Mutating a minibinder against an L1 RRM domain-containing protein

The starting design is a helical minibinder of 78 residues that rests its first two helices, and the loop between them, against a largely helical site on the L1 transposable element RRM domain-containing protein. All structures and effects on binding described here come from computation, not experiment.

Target sequence: MKERNKEIEDSLIQLEMDRASFYLTFQNVVETKEEDLATVMAEMIAEVLQRDKREIINKLDDVYRVYTNYVRRYRLLKEVHVRFSRKKVRDIIYKITRDELMTYKGKEIITLKQIPKRV

Starting design: SKKRERRMEKESKAFRQELADFMWENISEDDLVDELRRIGRAAKRSVSNEKEALRYLKKGRRKLAETKAEIAELKKAQ

Structure prediction before any mutation:
């Protein structure tokens, strides 16, 4: 029983790590009314890469804000989650955005990898 | 001096931009860049010490050229 439960838990961790490998989280992205998050994030990433935003926008599979009790409790800006089309695209963007200063509307943007809850 | 530091900031950023371009253009080979990134960060941290910054920049540019050549040879083998 213990060995089977550990095997199941290990498999779940691996699946969650695999899914998380497509995502980045961006903190301090100022909220605006009627914001187009996909465009905002594509412009921000394109500026850091010194590339055209059209080259970036089609590599963003999904862009959304996360509303959690933690964010509300500490009065933080809602985090923006971005799913990239390829793990390698996510990896390169993470490396570049971690090495360069990225700002949006006067705030420094913090880029983070997602870490599954189980890890 | 601040003039020398500002020049080193510009040169460091130019190298980091060249590295970013290389990474974006060679996404499938991104595992070859860890040492280059470390050199880039070291050059950035060293801008107040011109001799040290230039040493890192020279090392980084040499390593980048070697990495580009390695990738080109791998592509020829395919």
């Amino acid at each position: 029983m213990k060995e089977r439960n550990k095997e199941i838990e290990d498999s779940l961790i691996q699946l969650e790590m695999d899914r998380a490998s497509f995502y980045l989280t961006f903190q301090n992205v100022v909220e605006t009314k009627e914001e187009d998050l996909a465009t905002v994030m594509a412009e921000m990433i394109a500026e850091v890469l010194q590339r055209d935003k059209r080259e970036i926008i089609n590599k963003l599979d999904d862009v959304y804000r996360v509303y959690t009790n933690y964010v509300r409790r500490y009065r933080l800006l809602k985090e923006v989650h971005v799913r990239f089309s390829r793990k390698k695209v996510r990896d390169i963007i993470y490396k570049i955005t971690r090495d360069e200063l990225m700002t949006y509307k006067g705030k420094e943007i913090i880029t983070l990898k997602q870490i599954p809850k189980r890890v | 001096s601040k003039k020398r530091e500002r020049r080193m900031e510009k040169e460091s950023k130019a190298f980091r931009q060249e590295l970013a371009d290389f990474m974006w253009e060679n996404i499938s080979e991104d595992d070859l860049v860890d040492e280059l990134r470390r050199i880039g960060r070291a050059a950035k941290r060293s801008v107040s010490n011109e001799k040290e910054a230039l040493r890192y920049l020279k090392k980084g540019r040499r390593k980048l050229a070697e990495t580009k050549a390695e990738i080109a040879e791998l592509k020829k083998a395919q």

On binder helix 1, W24 lies among target L49, I56, V89 and I93, while A20 and M23 cover target I96. Binder I27, in the loop, touches target K88 and I92. Around them, charged binder residues pair with target R51, K88, K95, D99 and E100. Each round mutates the working design, the best so far, and is compared with it.

What happens when W24M and D30W are made together? Predicted binding is far weaker. Binder W24 had nestled among nonpolar side chains and hydrogen-bonded to target E55, while D30, on helix 2, formed salt bridges with target K88 and K95. The variant cannot be placed reliably on the target, and this round cannot divide the loss between the mutations.

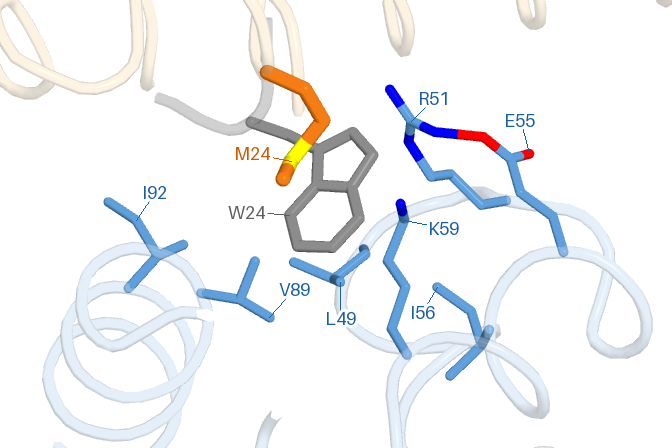
W24M near target L49, R51, E55, I56 and V89, with the old side chain gray, the new one orange and target residues blue. In every panel, a dashed line is a polar contact in that particular model; the description keeps to bonds found in a majority of the models.

How does W24V fare alone? It ranks far worse, again without a dependable pose. Valine is hydrophobic but probably too small to span the surface that tryptophan covers, and its side chain cannot hydrogen-bond to target E55.

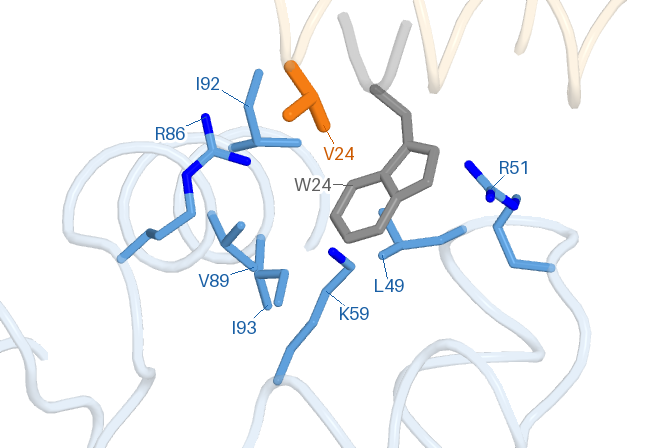
W24V among target L49, R51, K59, V89 and I93.

What about I27L with R37P? The pair is predicted to impair binding greatly, and its placement is uncertain. Binder I27 had touched target K88 and I92, while R37 engaged target K95 and D99. Proline cannot keep that salt bridge to D99 and may disrupt helix 2, though the leucine could also contribute.

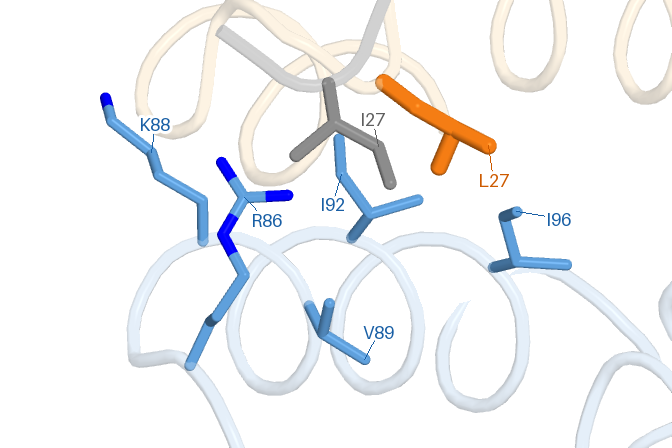
I27L laid onto the earlier design's pose, near target K88, V89 and I92.

Does D30Y change anything? The ranking stays about level, so the starting design remains the working design. Tyrosine gives up the salt bridges to target K88 and K95 but lies along both residues and I92. It also replaces a like-charge encounter with target D91 by a hydrogen bond, so gains and losses may cancel.

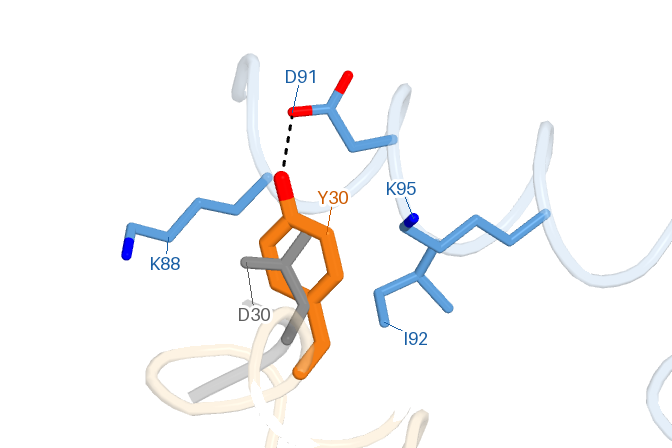
D30Y beside target K88, D91, I92 and K95.

What does I27P do in the loop? It is predicted to improve binding and enters the working design. Proline only grazes target K88 and I92, where isoleucine sat firmly, so the contacts do not explain the gain. One possibility is that it stiffens the loop in a useful shape.

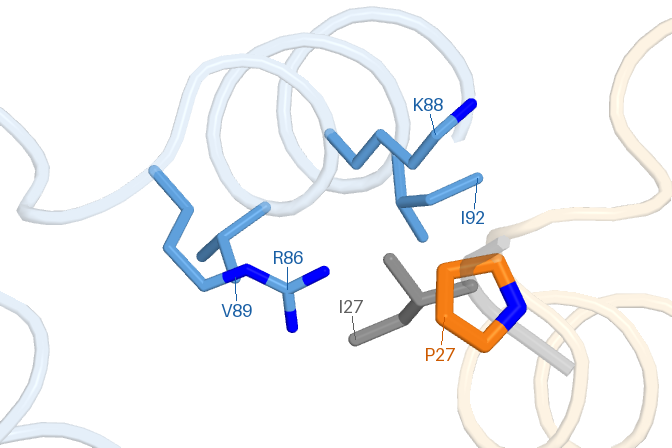
I27P near target R86, K88, V89 and I92.

How does Q17H, on helix 1, compare? It ranks worse. Glutamine hydrogen-bonds to the backbone of target L49, whereas histidine bonds to target Q50. A salt bridge that the working design makes between binder K13 and target E100 also disappears. The backbone bond may be the better anchor for this helix.

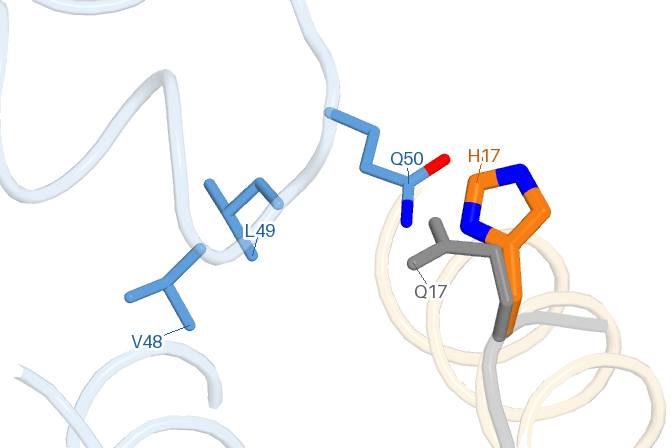
Q17H beside target V48, L49 and Q50.

And K13H, one helical turn away? Predicted binding is weaker. Lysine reaches target E100 to form a salt bridge, but histidine hardly meets either E100 or Q50, probably because it is shorter and mostly uncharged.

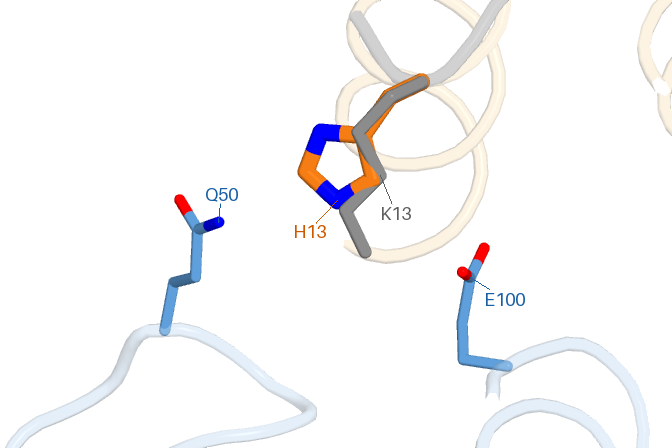
K13H with target Q50 and E100.

What follows from K3A with A20R? The combination is computed to be highly unfavorable. Binder position 3 makes no lasting target contact in either form. At position 20, arginine keeps alanine's contact with target I96, bonds to the backbone of target V48 and pairs with E100, which binder K13 loses. The bulky arginine may crowd the interface despite its added contacts, but its effect is not isolated from K3A.

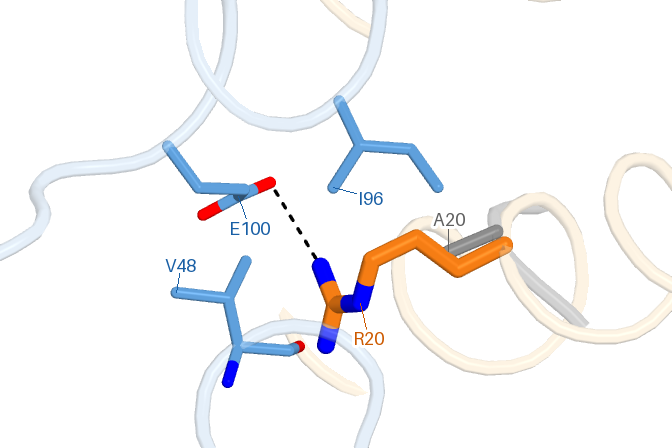
A20R near target V48, I96 and E100.

How do R37Y and K44H fare on helix 2? They rank far worse. Tyrosine still leans on target K95 and hydrogen-bonds to R98, but arginine's salt bridge to target D99 is gone. Histidine loses lysine's bond to the D99 backbone, and binder D30 no longer pairs with target K95. A looser hold around D99 is a plausible shared cause.

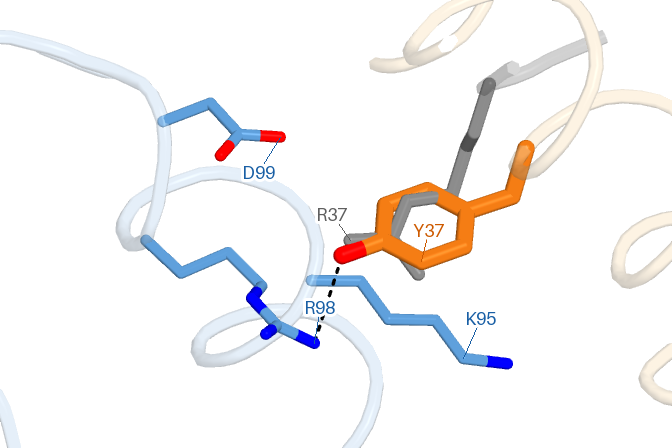
R37Y beside target K95, R98 and D99.

What is the effect of D30N? Predicted binding is stronger, and N30 joins P27 in the working design. In place of aspartate's salt bridge, the new residue rests against target K95 and makes a backbone hydrogen bond with it. Removing a negative charge near target D91 may help, although tyrosine did that earlier without a net gain.

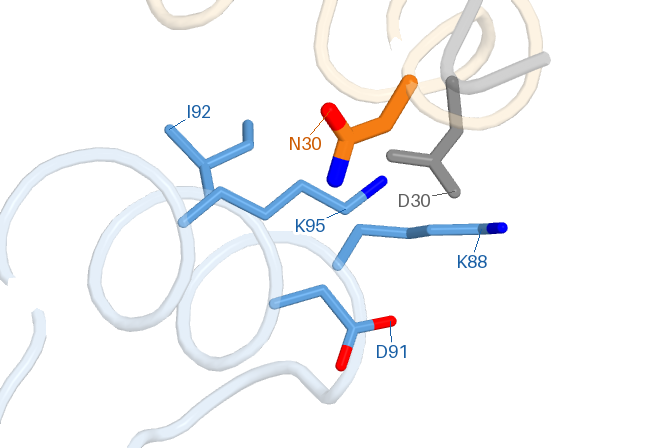
D30N with target K88, D91, I92 and K95.

What if P27L is combined with K59E, on binder helix 3? The variant is far inferior by the score and has no trustworthy pose. Binder P27 had only brushed the target, and binder K59 had no stable contact, so lost contacts explain little. Both variants containing L27 rank far worse, but each carries a second mutation.

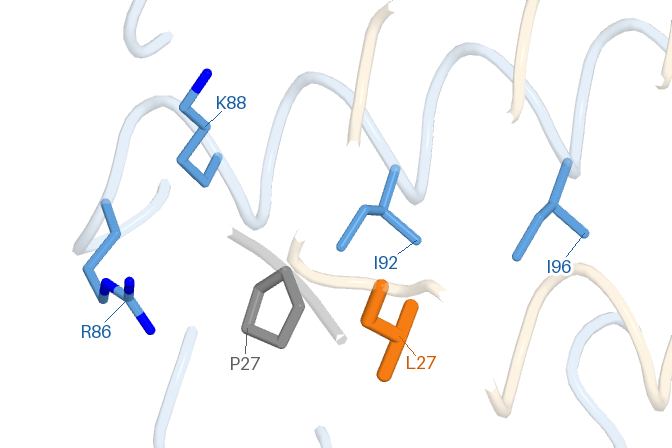
P27L laid onto the earlier design's pose, near target R86, K88 and I92.

Where does D21T with P27V land? It ranks worse. Valine makes fuller contact than proline, meeting target K88, V89 and I92, while threonine on helix 1 gives up the salt bridge to target R51. Either the lost charge pair or the altered loop could be responsible.

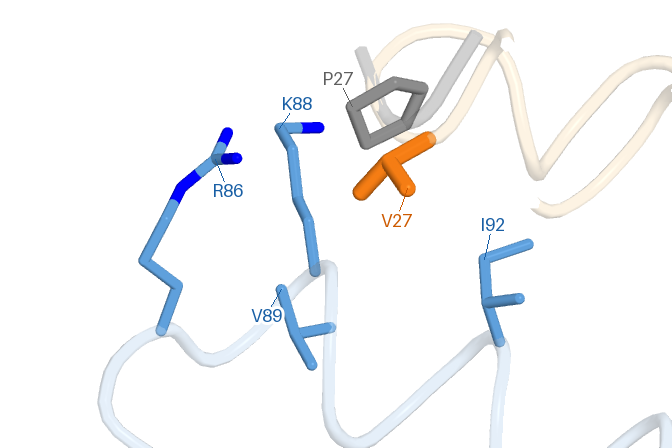
P27V beside target R86, K88, V89 and I92.

What comes of F22L with S28E? The pair is superior by the score, and both are carried forward. Binder position 22 has no persistent target contact before or after. In the loop, glutamate forms a salt bridge with target R86, where serine had no regular partner. Binder D31 also pairs with target K95 as N30 shifts its contacts, and binder K44 bonds to the target D99 backbone. The new charge pairs offer a reasonable explanation, but neither mutation is tested alone.

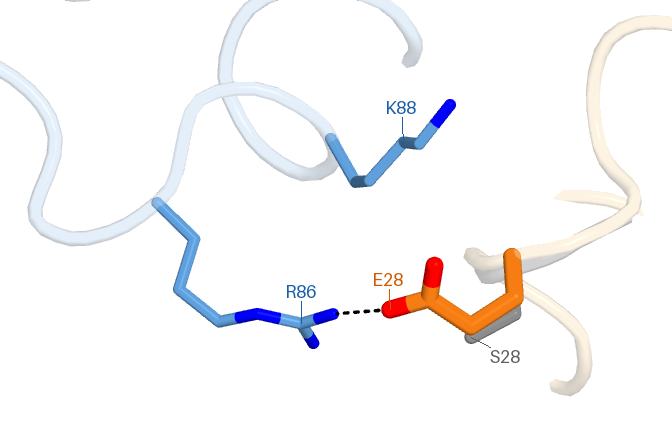
S28E with target R86 and K88.

How does the design respond to D21W? Predicted binding is essentially unchanged, and D21 stays. Tryptophan trades the salt bridge to target R51 for contact with target Q50 and a hydrogen bond to the L49 backbone, while binder M23 loses touch with target I96. The exchange appears roughly even.

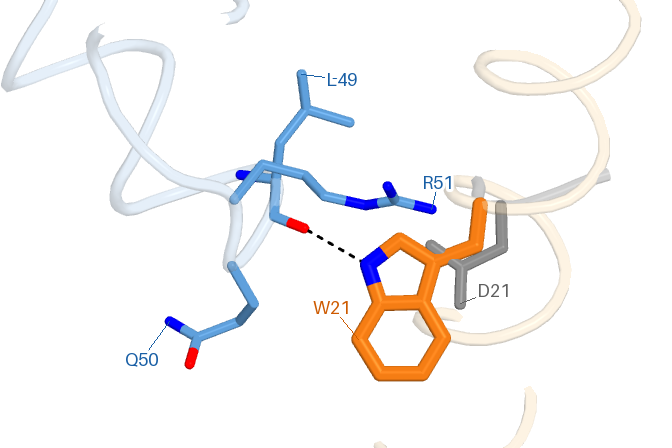
D21W near target L49, Q50 and R51.

What about N30W? It is predicted to impair binding. Asparagine now touches target I92 and hydrogen-bonds to K95. Tryptophan spreads over target K88, D91, I92 and K95, but lacks that bond, and binder D31 loses its salt bridge to K95. Broader coverage seems not to repay these polar losses.

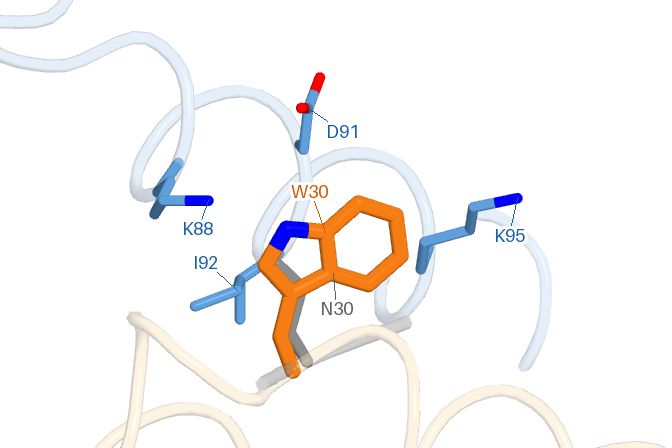
N30W against target K88, D91, I92 and K95.

Does shortening the loop side chain with E28D matter? It ranks about the same, so the working design keeps E28. Both acids form a salt bridge with target R86, which suggests that either length will serve.

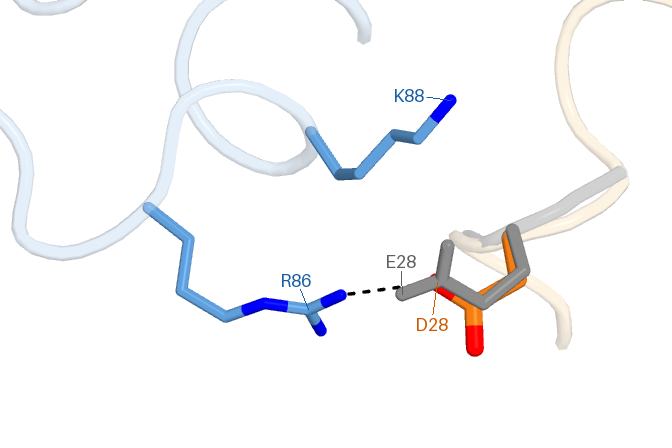
E28D with target R86 and K88.

The best design overall carries F22L, I27P, S28E and D30N. It ranks far better than the start, and its interface is predicted with confidence.

Final design: SKKRERRMEKESKAFRQELADLMWENPEENDLVDELRRIGRAAKRSVSNEKEALRYLKKGRRKLAETKAEIAELKKAQ

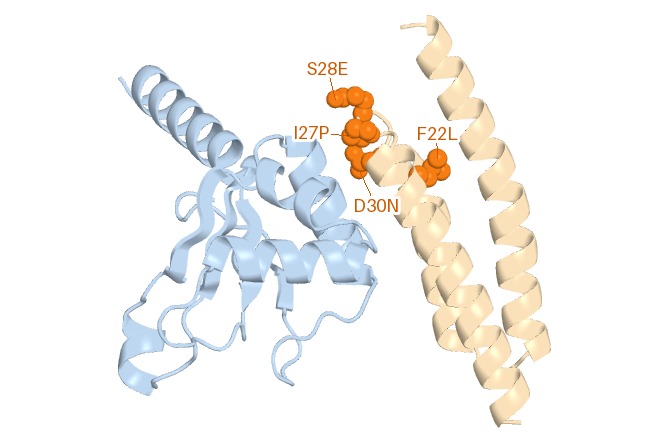
The whole final complex, with the target pale blue, the binder pale orange and side chains that differ from the start as orange spheres.

The predictions favor a binder that centers W24 on target L49, I56, V89 and I93, with a hydrogen bond to E55, and covers target I96 with a small A20 and a nonpolar M23. Around this core they favor complementary charges: binder K13 and R16 toward target E100, binder R37 and R41 toward target D99, and acids toward target R51, R86 and K95. Either acid suits binder position 28, and position 21 also tolerates tryptophan. Binder Q17 and K44 supply hydrogen bonds to the target backbone, while proline is preferred at loop position 27 and a compact, neutral amide at position 30.

The predictions argue against shrinking binder W24, placing histidine at position 13 or 17, or putting tryptophan at 30. With less certainty, because the mutations came in pairs, they also disfavor bulk at position 20, leucine at 27 and replacement of R37 or K44. On this target, added contact alone is a poor guide to stronger predicted binding.